# Refining a Minibinder Against an HD-GYP Domain, One Trial at a Time

## The target and its site

The target is an HD-GYP domain-containing protein from Betaproteobacteria, and the stretch used here may be only one domain of it. HD-GYP domains are best known for breaking down the bacterial signaling molecule cyclic di-GMP. The binder is a minibinder of 85 residues. Structures and binding outcomes alike come from computer models; nothing here is measured in a laboratory.

Target sequence: MDGKGYPRGLTREQMSVPARMMGIADIFEALTARDRPYKKAKTLSESLFILGKMKNDNHIDPDVFDLFIREKIYLDYAKQFLEPEQLDEVDESKIPGYAP

Starting binder sequence: RRVYELGPGDVSVDADGDVRASPNPRPSVVVVVDGDRARYYVKLRDGTVRSGDITPDDADDLVELLRRRPPTSPRFHLLLLLLAR

Predicted starting complex, target first:
């Protein structure tokens, strides 16, 4: 990941693997969270679409992103923390930046 | 030899490297730093334990990142899922 993907302009070699992993965790939690009771939370597929666009914009470590999708980590997370109305069908071929 | 216990303490590693894990569904992590080597041990909600090698510097970062989040938080859980792969 180049320095453009982080607030401090750090290169990929300068960020630890745990920090890169936490970066995607922070982003995905923010995308899927219900901020307020009256506000509509994003569906799983909408959240993954946005995450993929962020990966293409170098905001996310590409190897962690690939792992997150390939190993279906997003699904394990979604089943535990997302509301049922957020759990829609995911077509991984439609996720920007993901090549299976 | 340094041992960091993160989460509710439902996983432990002794000096021989033997791992004990509680059957409860709470995720937990132990990070062991020994000289220039480090290893993490993640207990998932289903009680299984996964482990991996990590550098001591990355281990220190991992510990700090986990300490700043409640073990019940979605972010703590998501990081553990990523580590377990």
């Amino acid at each position: 990941m180049d320095g453009k993907g982080y607030p401090r302009g750090l290169t990929r070699e300068q960020m630890s693997v745990p920090a890169r992993m936490m970066g995607i965790a922070d982003i995905f939690e923010a995308l899927t969270a219900r901020d307020r009771p009256y506000k509509k939370a994003k569906t799983l597929s909408e959240s993954l679409f946005i995450l993929g666009k962020m990966k293409n914009d170098n905001h996310i470590d590409p190897d962690v992103f690939d792992l997150f999708i390939r190993e279906k980590i997003y699904l394990d997370y979604a089943k535990q923390f997302l509301e049922p109305e957020q759990l829609d069908e995911v077509d991984e071929s439609k996720i920007p930046g993901y090549a299976p | 030899r340094r041992v960091y216990e993160l989460g509710p303490g439902d996983v432990s590693v002794d000096a021989d490297g033997d791992v004990r894990a509680s059957p409860n569904p709470r995720p937990s992590v132990v990070v062991v730093v020994d000289g220039d080597r480090a290893r993490y041990y993640v207990k998932l909600r289903d009680g299984t334990v996964r482990s991996g090698d990590i550098t001591p510097d990355d281990a220190d970062d991992l510990v700090e990142l986990l300490r700043r989040r409640p073990p019940t938080s979605p972010r703590f859980h998501l990081l553990l899922l990523l580590l377990a792969r």

The site is built almost entirely from target helices, with S16 contributing from a loop. Its middle is greasy: M21, M22, A25, V64, L67, F68 and I73 offer nonpolar surface, and P18 and A19 extend it to one side. Around this lie acidic residues, D26, E29, E71 and D76, while Y77, Q80 and F81 form another edge.

The binder meets this surface with two helices and nearby loops. On its first helix, D58, D61, L62 and L65 face the target's S16, P18, A19 and M22. On its second, L78, L79, L81, L82 and L83 cover the greasy middle, while P74, R75 and H77 lie toward E29, Y77, Q80 and F81. Three loop arginines complete the contact: R45 at Q80, R69 at M22 and D26, and R85 at L67, E71, I73 and D76.

In each trial, mutations are made in the parent, the best design so far. They are carried forward only if the new design is predicted to beat it.

## Trial 1: R to Q at positions 75 and 85

This trial makes two mutations, R to Q at position 75 on the second helix and R to Q at position 85 in the end loop. The effect of the pair on binding is predicted to be strongly favorable, so both are carried forward in a new parent. R75 forms salt bridges with the target's D26 and E29, and R85 forms one with D76. Both glutamines give these up but still lie against the same residues, apart from D76, and Q75 also reaches A25. One inference is that the arginines' charge costs more to bury than it returns. The pair is tested together, so neither mutation can claim the gain.

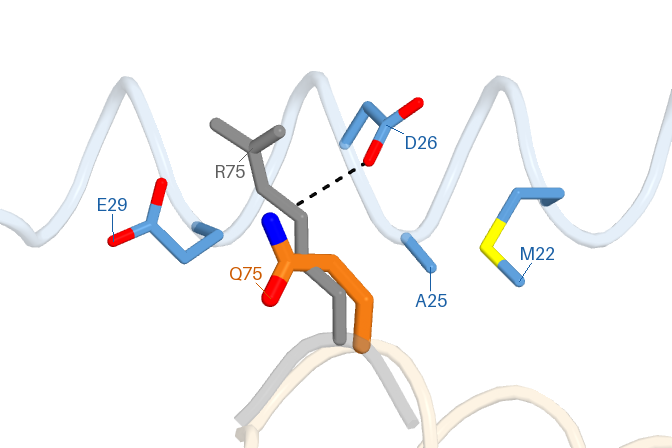
R to Q at position 75, with the old side chain in gray, the new one in orange and the target's M22, A25, D26 and E29 in blue. Throughout, dashed lines are the polar contacts of just the one model drawn; some don't hold up in repeat predictions, and the text doesn't count them.

## Trial 2: D to N at position 61, L to K at position 62

Two neighbors on the first helix change here: D to N at position 61 and L to K at position 62. Swapped into the parent, the pair is predicted to impair binding to the target severely, and the parent stays. D61 hydrogen-bonds to the target's S16, and L62 rests on P18. In the variant the binder shifts, N61 only grazes the target's Q14, and K62 finds no lasting partner. A likely reason is that a charged lysine is a poor replacement for a greasy leucine beside P18, though the trial cannot separate the two mutations.

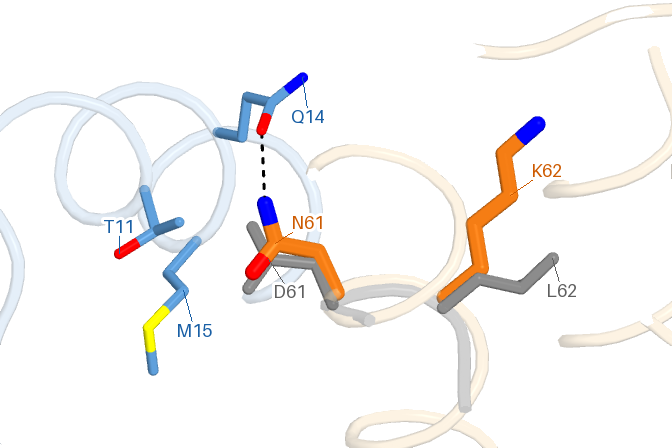
D to N at position 61 and L to K at position 62, with the old binder laid onto the new pose near the target's T11, Q14 and M15.

## Trial 3: G to D at position 17, E to R at position 64, L to M at position 82

Three mutations enter together: G to D at position 17 on a strand, E to R at position 64 on the first helix, and L to M at position 82 on the second. The model suggests that the trio leaves affinity for the target about where it was, so the parent is kept. Positions 17 and 64 have no lasting contact with the target before or after. M82 still covers the target's M21, L67 and I73, exchanging V64 for I24. Leucine and methionine are both nonpolar and similar in size, which plausibly explains the small effect.

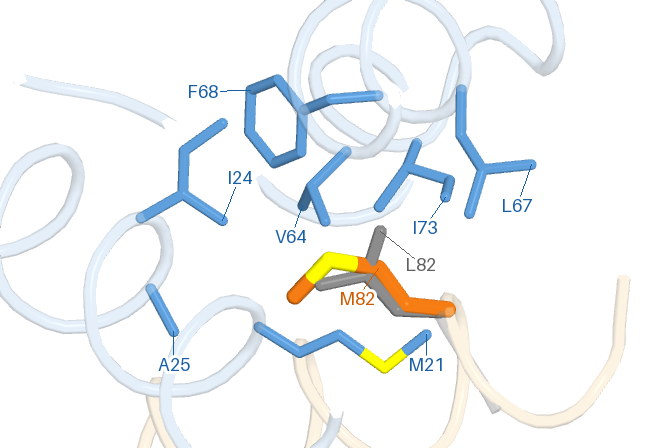
L to M at position 82, among the target's M21, I24, A25, V64, L67, F68 and I73.

## Trial 4: R to F at position 45, D to E at position 58, L to M at position 65

The mutations are R to F at position 45 in a loop, with D to E at position 58 and L to M at position 65 on the first helix. The effect of this trio on binding is predicted to be strongly detrimental, and the parent stays. R45 hydrogen-bonds to the target's Q80, whereas F45 only lies against it. D58 forms a salt bridge with the target's R12 that E58 does not keep, although both touch P18. M65 holds the same three neighbors as L65: P18, A19 and M22. The lost polar links may account for part of the drop.

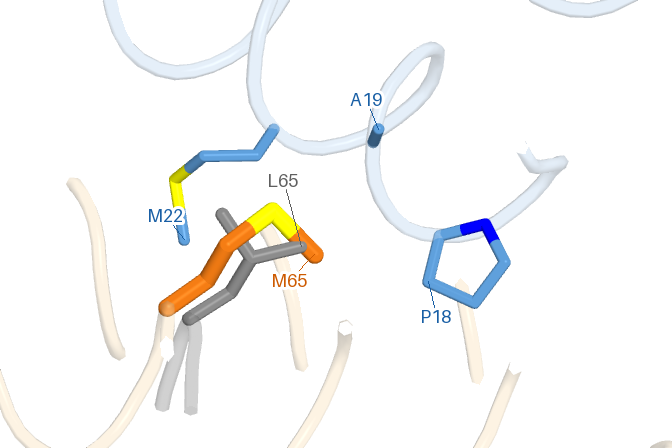
L to M at position 65, beside the target's P18, A19 and M22.

## Trial 5: L to M at positions 65 and 79, T to K at position 72

L to M at position 65 returns, now with T to K at position 72 in a loop and L to M at position 79 on the second helix. Swapped into the parent, the three mutations are predicted to impair binding to the target, and they are dropped. M65 again keeps the leucine's neighbors. Position 72 has only a slight touch on the target's F81 with either residue. M79 stays against M21 and M22 and adds P18. Nothing obvious is lost, so these contacts do not explain the result.

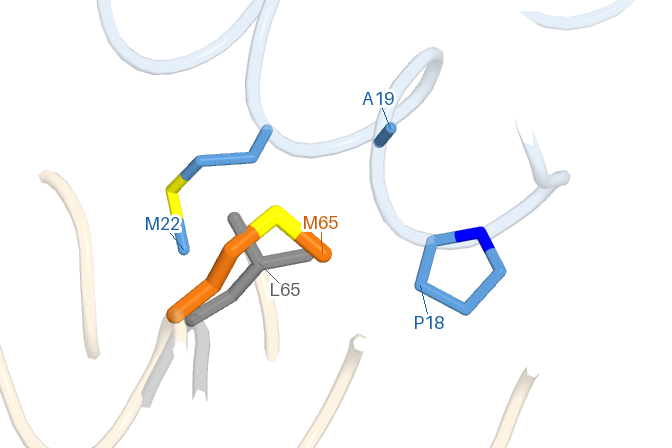
L to M at position 65, here in its second combination, beside the target's P18, A19 and M22.

## Trial 6: L to I at position 78, L to K at position 82, L to Y at position 83

All three mutations fall on the second helix: L to I at position 78, L to K at position 82 and L to Y at position 83. The model suggests that together they leave affinity for the target far lower than before, so the parent remains. In the parent, L78 sits among the target's A25, F28, F68 and Y77, L82 among M21, V64, L67 and I73, and L83 against M21. The variant's placement is too uncertain for its contacts to be read. A lysine charge set into the greasy surroundings of position 82 is a plausible cause.

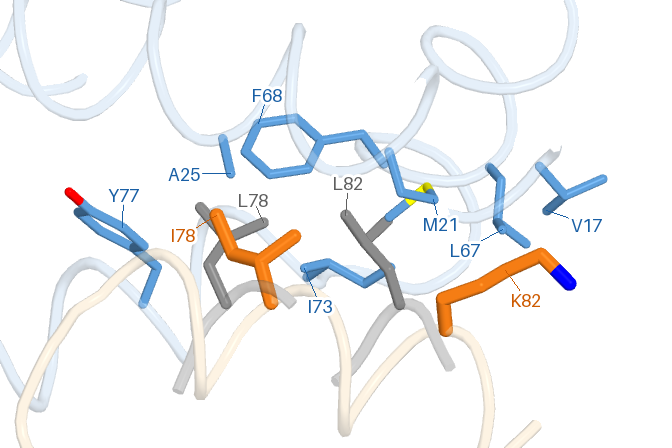
L to I at position 78 and L to K at position 82, near the target's V17, M21, A25, L67, F68, I73 and Y77.

## Trial 7: Q to R at position 75, L to F at position 78, L to R at position 82

The second helix changes again, with Q to R at position 75, L to F at position 78 and L to R at position 82. The effect of the trio on binding is predicted to be strongly detrimental, and the parent stays. Q75 lies against the target's A25, D26 and E29, while L78 and L82 fill the greasy middle. The model again gives no placement reliable enough to show what the new side chains do. As with lysine, an arginine charge at position 82 probably suits nonpolar neighbors poorly, but the other two mutations may also contribute.

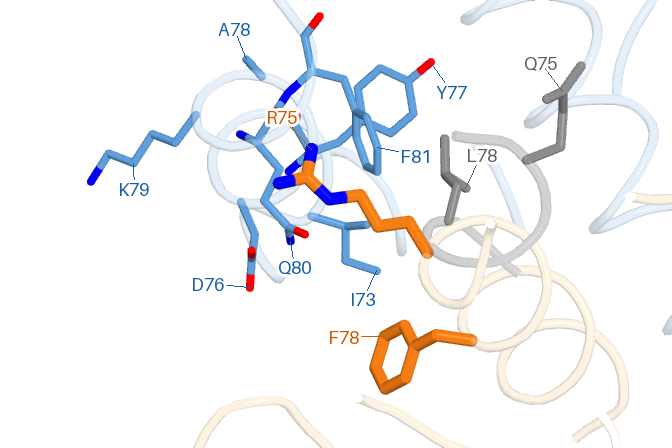
Q to R at position 75 and L to F at position 78, with the variant laid onto the earlier design's pose near the target's I73, D76, Y77, A78, K79, Q80 and F81.

## Trial 8: R to A at position 45, Q to R at position 75, L to N at position 78

This trial combines R to A at position 45, Q to R at position 75 and L to N at position 78. Swapped into the parent, the trio is predicted to impair binding to the target, so none of it is kept. A45 loses the hydrogen bond to the target's Q80. R75 regains a salt bridge with D26 and also touches M22, yet the design still falls behind. N78 stays near A25, F68 and Y77 but no longer reaches F28. One reading is that a polar asparagine is a weak match for this mostly greasy pocket.

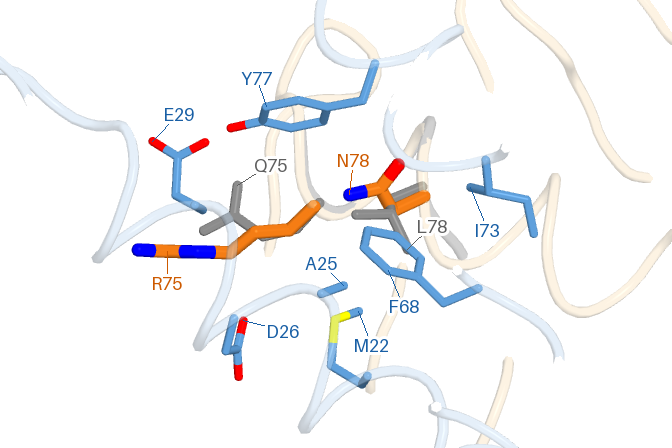
Q to R at position 75 and L to N at position 78, near the target's M22, A25, D26, E29, F68, I73 and Y77.

## Trial 9: L to Q at position 62, R to Y at position 69

The pair here is L to Q at position 62 on the first helix and R to Y at position 69 in the loop between the helices. The model suggests that it leaves affinity for the target far lower than before, and the parent is retained. Q62 still rests on the target's P18. Y69 still covers M22, but it meets D26 through a hydrogen bond rather than R69's salt bridge. Nearby, D61 loses its contacts with S16, and D58 leaves P18. Losing the positive charge opposite D26 is a reasonable suspect.

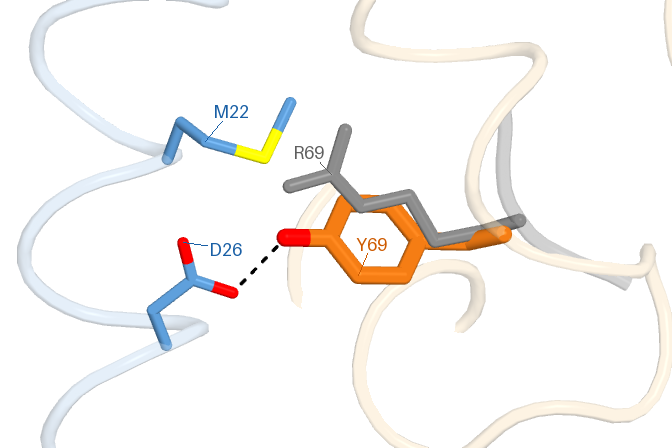
R to Y at position 69, facing the target's M22 and D26.

## Trial 10: R to P at position 45, L to I at position 62, Q to R at position 85

The mutations are R to P at position 45, L to I at position 62 and Q to R at position 85, the last restoring the starting residue. The effect of the three on binding is predicted to be detrimental, so the parent stands. P45 has no lasting contact with the target, and the hydrogen bond to Q80 is gone. I62 remains on P18. R85 recovers its salt bridge with D76 but leaves E71. The recovered charge pairing evidently does not offset the trio's other effects, which cannot be told apart.

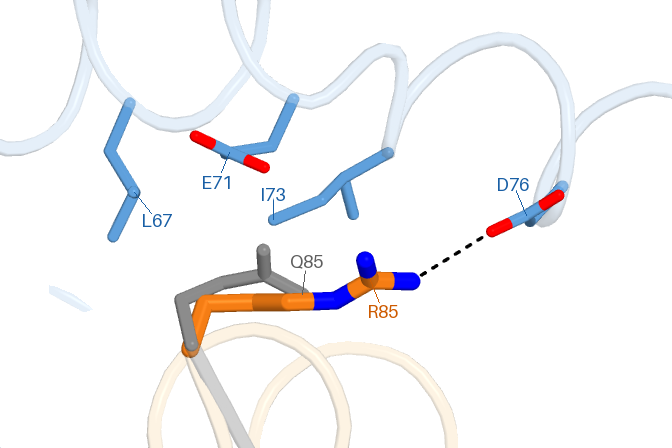
Q to R at position 85, near the target's L67, E71, I73 and D76.

## Trial 11: L to Q at position 62, Q to K at position 85

Here L to Q at position 62 reappears, joined by Q to K at position 85. Swapped into the parent, the pair is predicted to impair binding to the target severely, and it is discarded. In the parent, L62 rests on the target's P18, and Q85 lies against L67, E71 and I73. The variant's pose is not dependable, so its replacement contacts stay unknown. Exchanging nonpolar leucine for polar glutamine beside a proline may weaken the first helix's hold, but position 85 changes too.

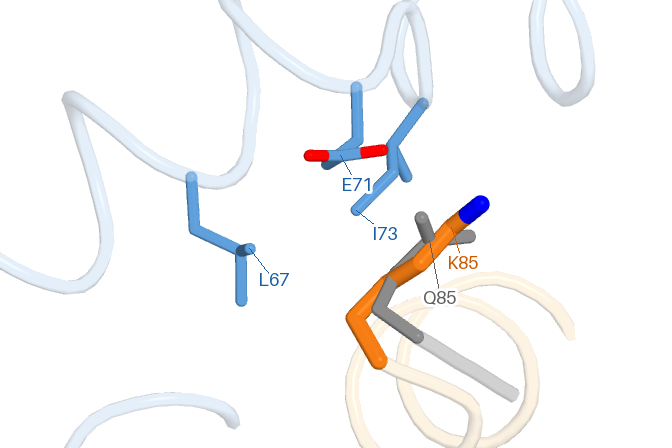
Q to K at position 85, near the target's L67, E71 and I73.

## Trial 12: D to N at positions 58 and 61, L to N at position 78

Three asparagines arrive at once, through D to N at positions 58 and 61 and L to N at position 78. The model suggests that they leave affinity for the target far lower than before, so the parent is unchanged. The parent's D58 has a salt bridge with the target's R12, D61 hydrogen-bonds to S16, and L78 sits among A25, F28, F68 and Y77. No trustworthy pose emerges for the variant. Asparagine is neutral, so it cannot replace D58's charge pairing, which may be one part of the loss.

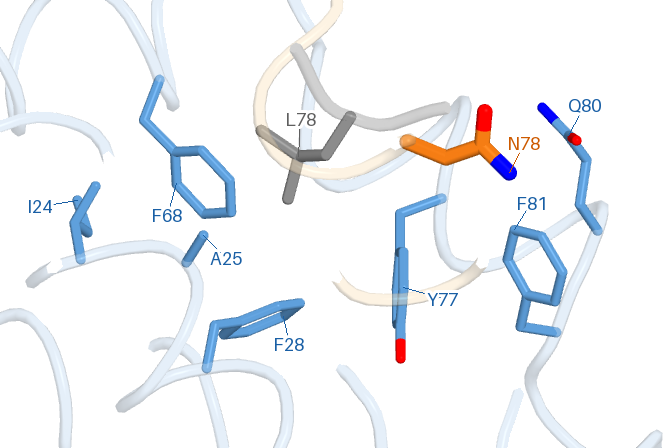
L to N at position 78, near the target's I24, A25, F28, F68, Y77, Q80 and F81.

## Trial 13: P to L at position 74, Q to V at position 75

Two adjacent residues on the second helix change: P to L at position 74 and Q to V at position 75. The effect of the pair on binding is predicted to be strongly detrimental, and the parent stays. L74 keeps all of P74's neighbors, the target's E29, Y77 and F81. V75 keeps A25, D26 and E29 and adds M22. More contact therefore does not mean a better design. A plausible reason is that nonpolar valine has nothing polar to offer the acidic D26 and E29.

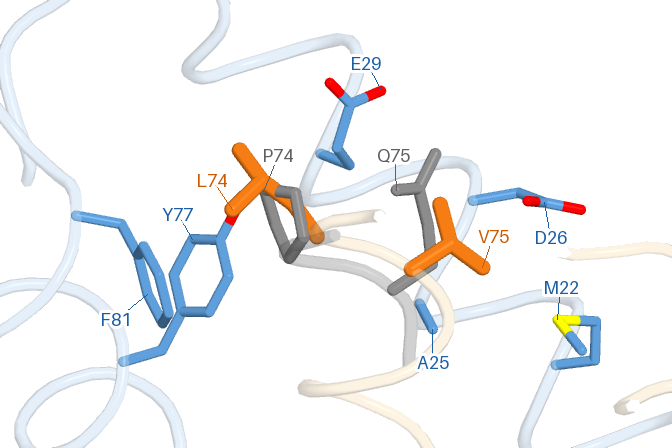
P to L at position 74 and Q to V at position 75, near the target's M22, A25, D26, E29, Y77 and F81.

## Trial 14: D to Q at position 61, L to Q at position 65, P to M at position 74

The mutations are D to Q at position 61, L to Q at position 65 and P to M at position 74. Swapped into the parent, they are predicted to impair binding to the target severely, so none is carried forward. Q61 touches the target's S16 and P18 but lacks D61's hydrogen bond to S16. Q65 stays near A19 and M22 and loses P18. M74, like P74, meets E29, Y77 and F81. Polar glutamine in place of L65 probably fits these nonpolar neighbors less well.

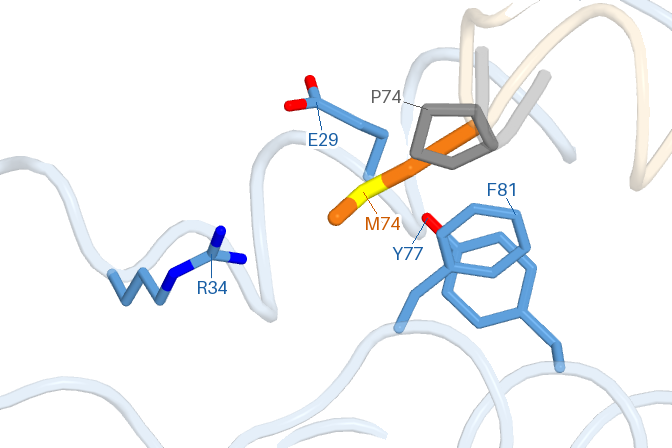
P to M at position 74, near the target's E29, R34, Y77 and F81.

## Trial 15: R to H at position 69, L to A at position 82

This pair is R to H at position 69 and L to A at position 82. The model suggests that it leaves affinity for the target far lower than before, and the parent holds. H69 still touches the target's M22 but loses the salt bridge with D26. A82 reaches only M21, where L82 also covers V64, L67 and I73. Q75 lets go of D26 and E29 as well. Alanine is probably too small to fill the space leucine occupies, although the change at position 69 may matter just as much.

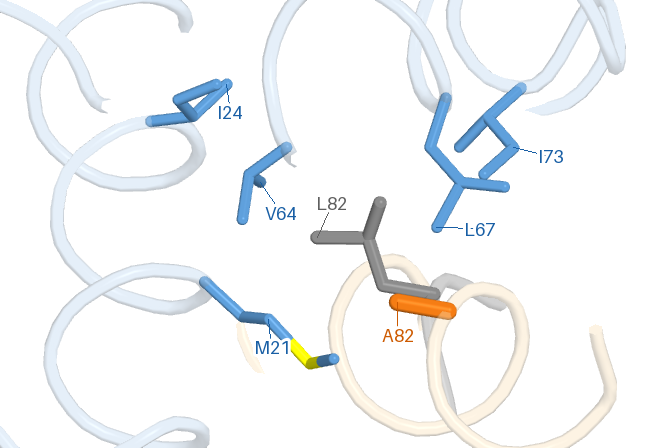
L to A at position 82, near the target's M21, I24, V64, L67 and I73.

## Trial 16: D to F at position 58, R to N at position 69

The two mutations are D to F at position 58 and R to N at position 69. The effect of the pair on binding is predicted to be strongly detrimental, so the parent stays. The binder shifts, and neither new residue keeps a lasting contact with the target. The salt bridges from D58 to R12 and from R69 to D26 are both gone, along with D61's hold on S16 and L62's on P18. The binder's Y4 and V33 pick up M22, D26 and A19 instead. Losing two charge pairings at once may be what frees the binder to move.

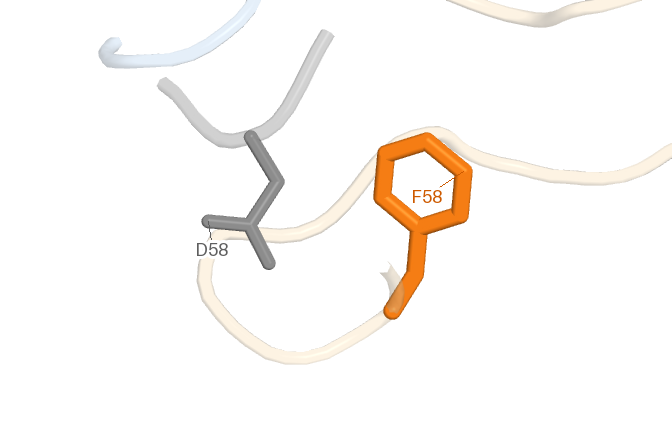
D to F at position 58, with the old binder laid onto the new pose and no target residue close enough to be drawn.

## Trial 17: S to T at position 12, P to M at position 27, L to M at position 82

L to M at position 82 returns, with S to T at position 12 on a strand and P to M at position 27 in a loop. Swapped into the parent, the trio is predicted to boost binding to the target, and all three mutations are carried forward. Positions 12 and 27 have no lasting contact with the target before or after. M82 again covers M21, I24, L67 and I73, just as in trial 3, where its combination is roughly neutral. The contacts therefore do not show where the gain comes from, and credit stays with the trio.

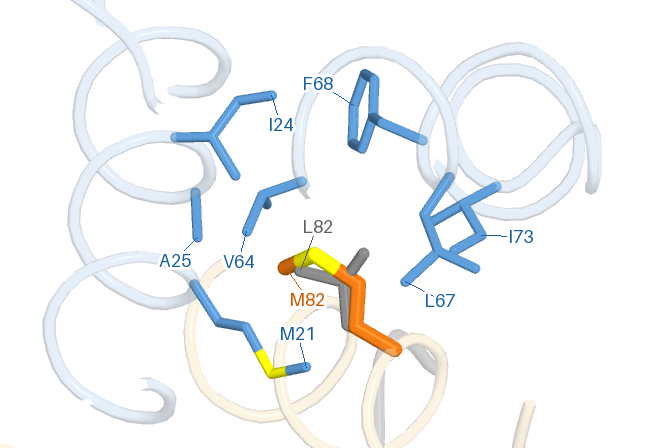
L to M at position 82, in the company of T12 and M27, near the target's M21, I24, A25, V64, L67, F68 and I73.

## The best design

The design from trial 17 is the best overall and is predicted to bind far better than the start. It carries five mutations: S to T at position 12, P to M at position 27, R to Q at positions 75 and 85, and L to M at position 82. In its modelled complex, Q75 hydrogen-bonds to the target's D26, while R45 forms a salt bridge with D76 and H77 a hydrogen bond to it.

Final binder sequence: RRVYELGPGDVTVDADGDVRASPNPRMSVVVVVDGDRARYYVKLRDGTVRSGDITPDDADDLVELLRRRPPTSPQFHLLLLMLAQ

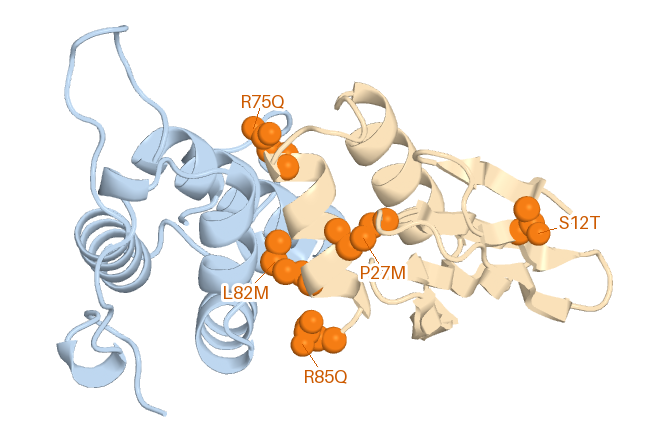
The whole final complex, with the target in pale blue, the binder in pale orange and the side chains that differ from the start as orange spheres.

## What this target wants from a binder

The predictions favor a nonpolar second helix over the target's greasy middle. Position 82 wants a side chain with leucine's or methionine's bulk; lysine, arginine and alanine appear there only in failing combinations. Leucine is the safest choice at position 78, since isoleucine, phenylalanine and asparagine all sit in losing designs.

On the first helix, leucine is favored at positions 62 and 65, against P18, A19 and M22. Even the mild swaps to isoleucine at 62 and methionine at 65 occur only in weaker designs, though never alone. Aspartate is favored at 58 and 61, near R12 and S16, and no replacement tried there succeeds.

Charge needs care. Arginine at position 69, paired with D26, is worth keeping: tyrosine, histidine and asparagine all accompany large predicted losses. At positions 75 and 85, however, neutral glutamine is favored despite the acidic neighbors, and the trials that bring back a positive charge all lose. Arginine at 45 and proline at 74 are also best left alone, although the contacts at 74 do not reveal why.

Most of these mutations are tested in groups, so each preference is a lead rather than a proven rule. The broader lesson is that counting contacts is not enough: a new salt bridge or a wider touch can come with a weaker predicted design, and a gain can come with mutations that never reach the target.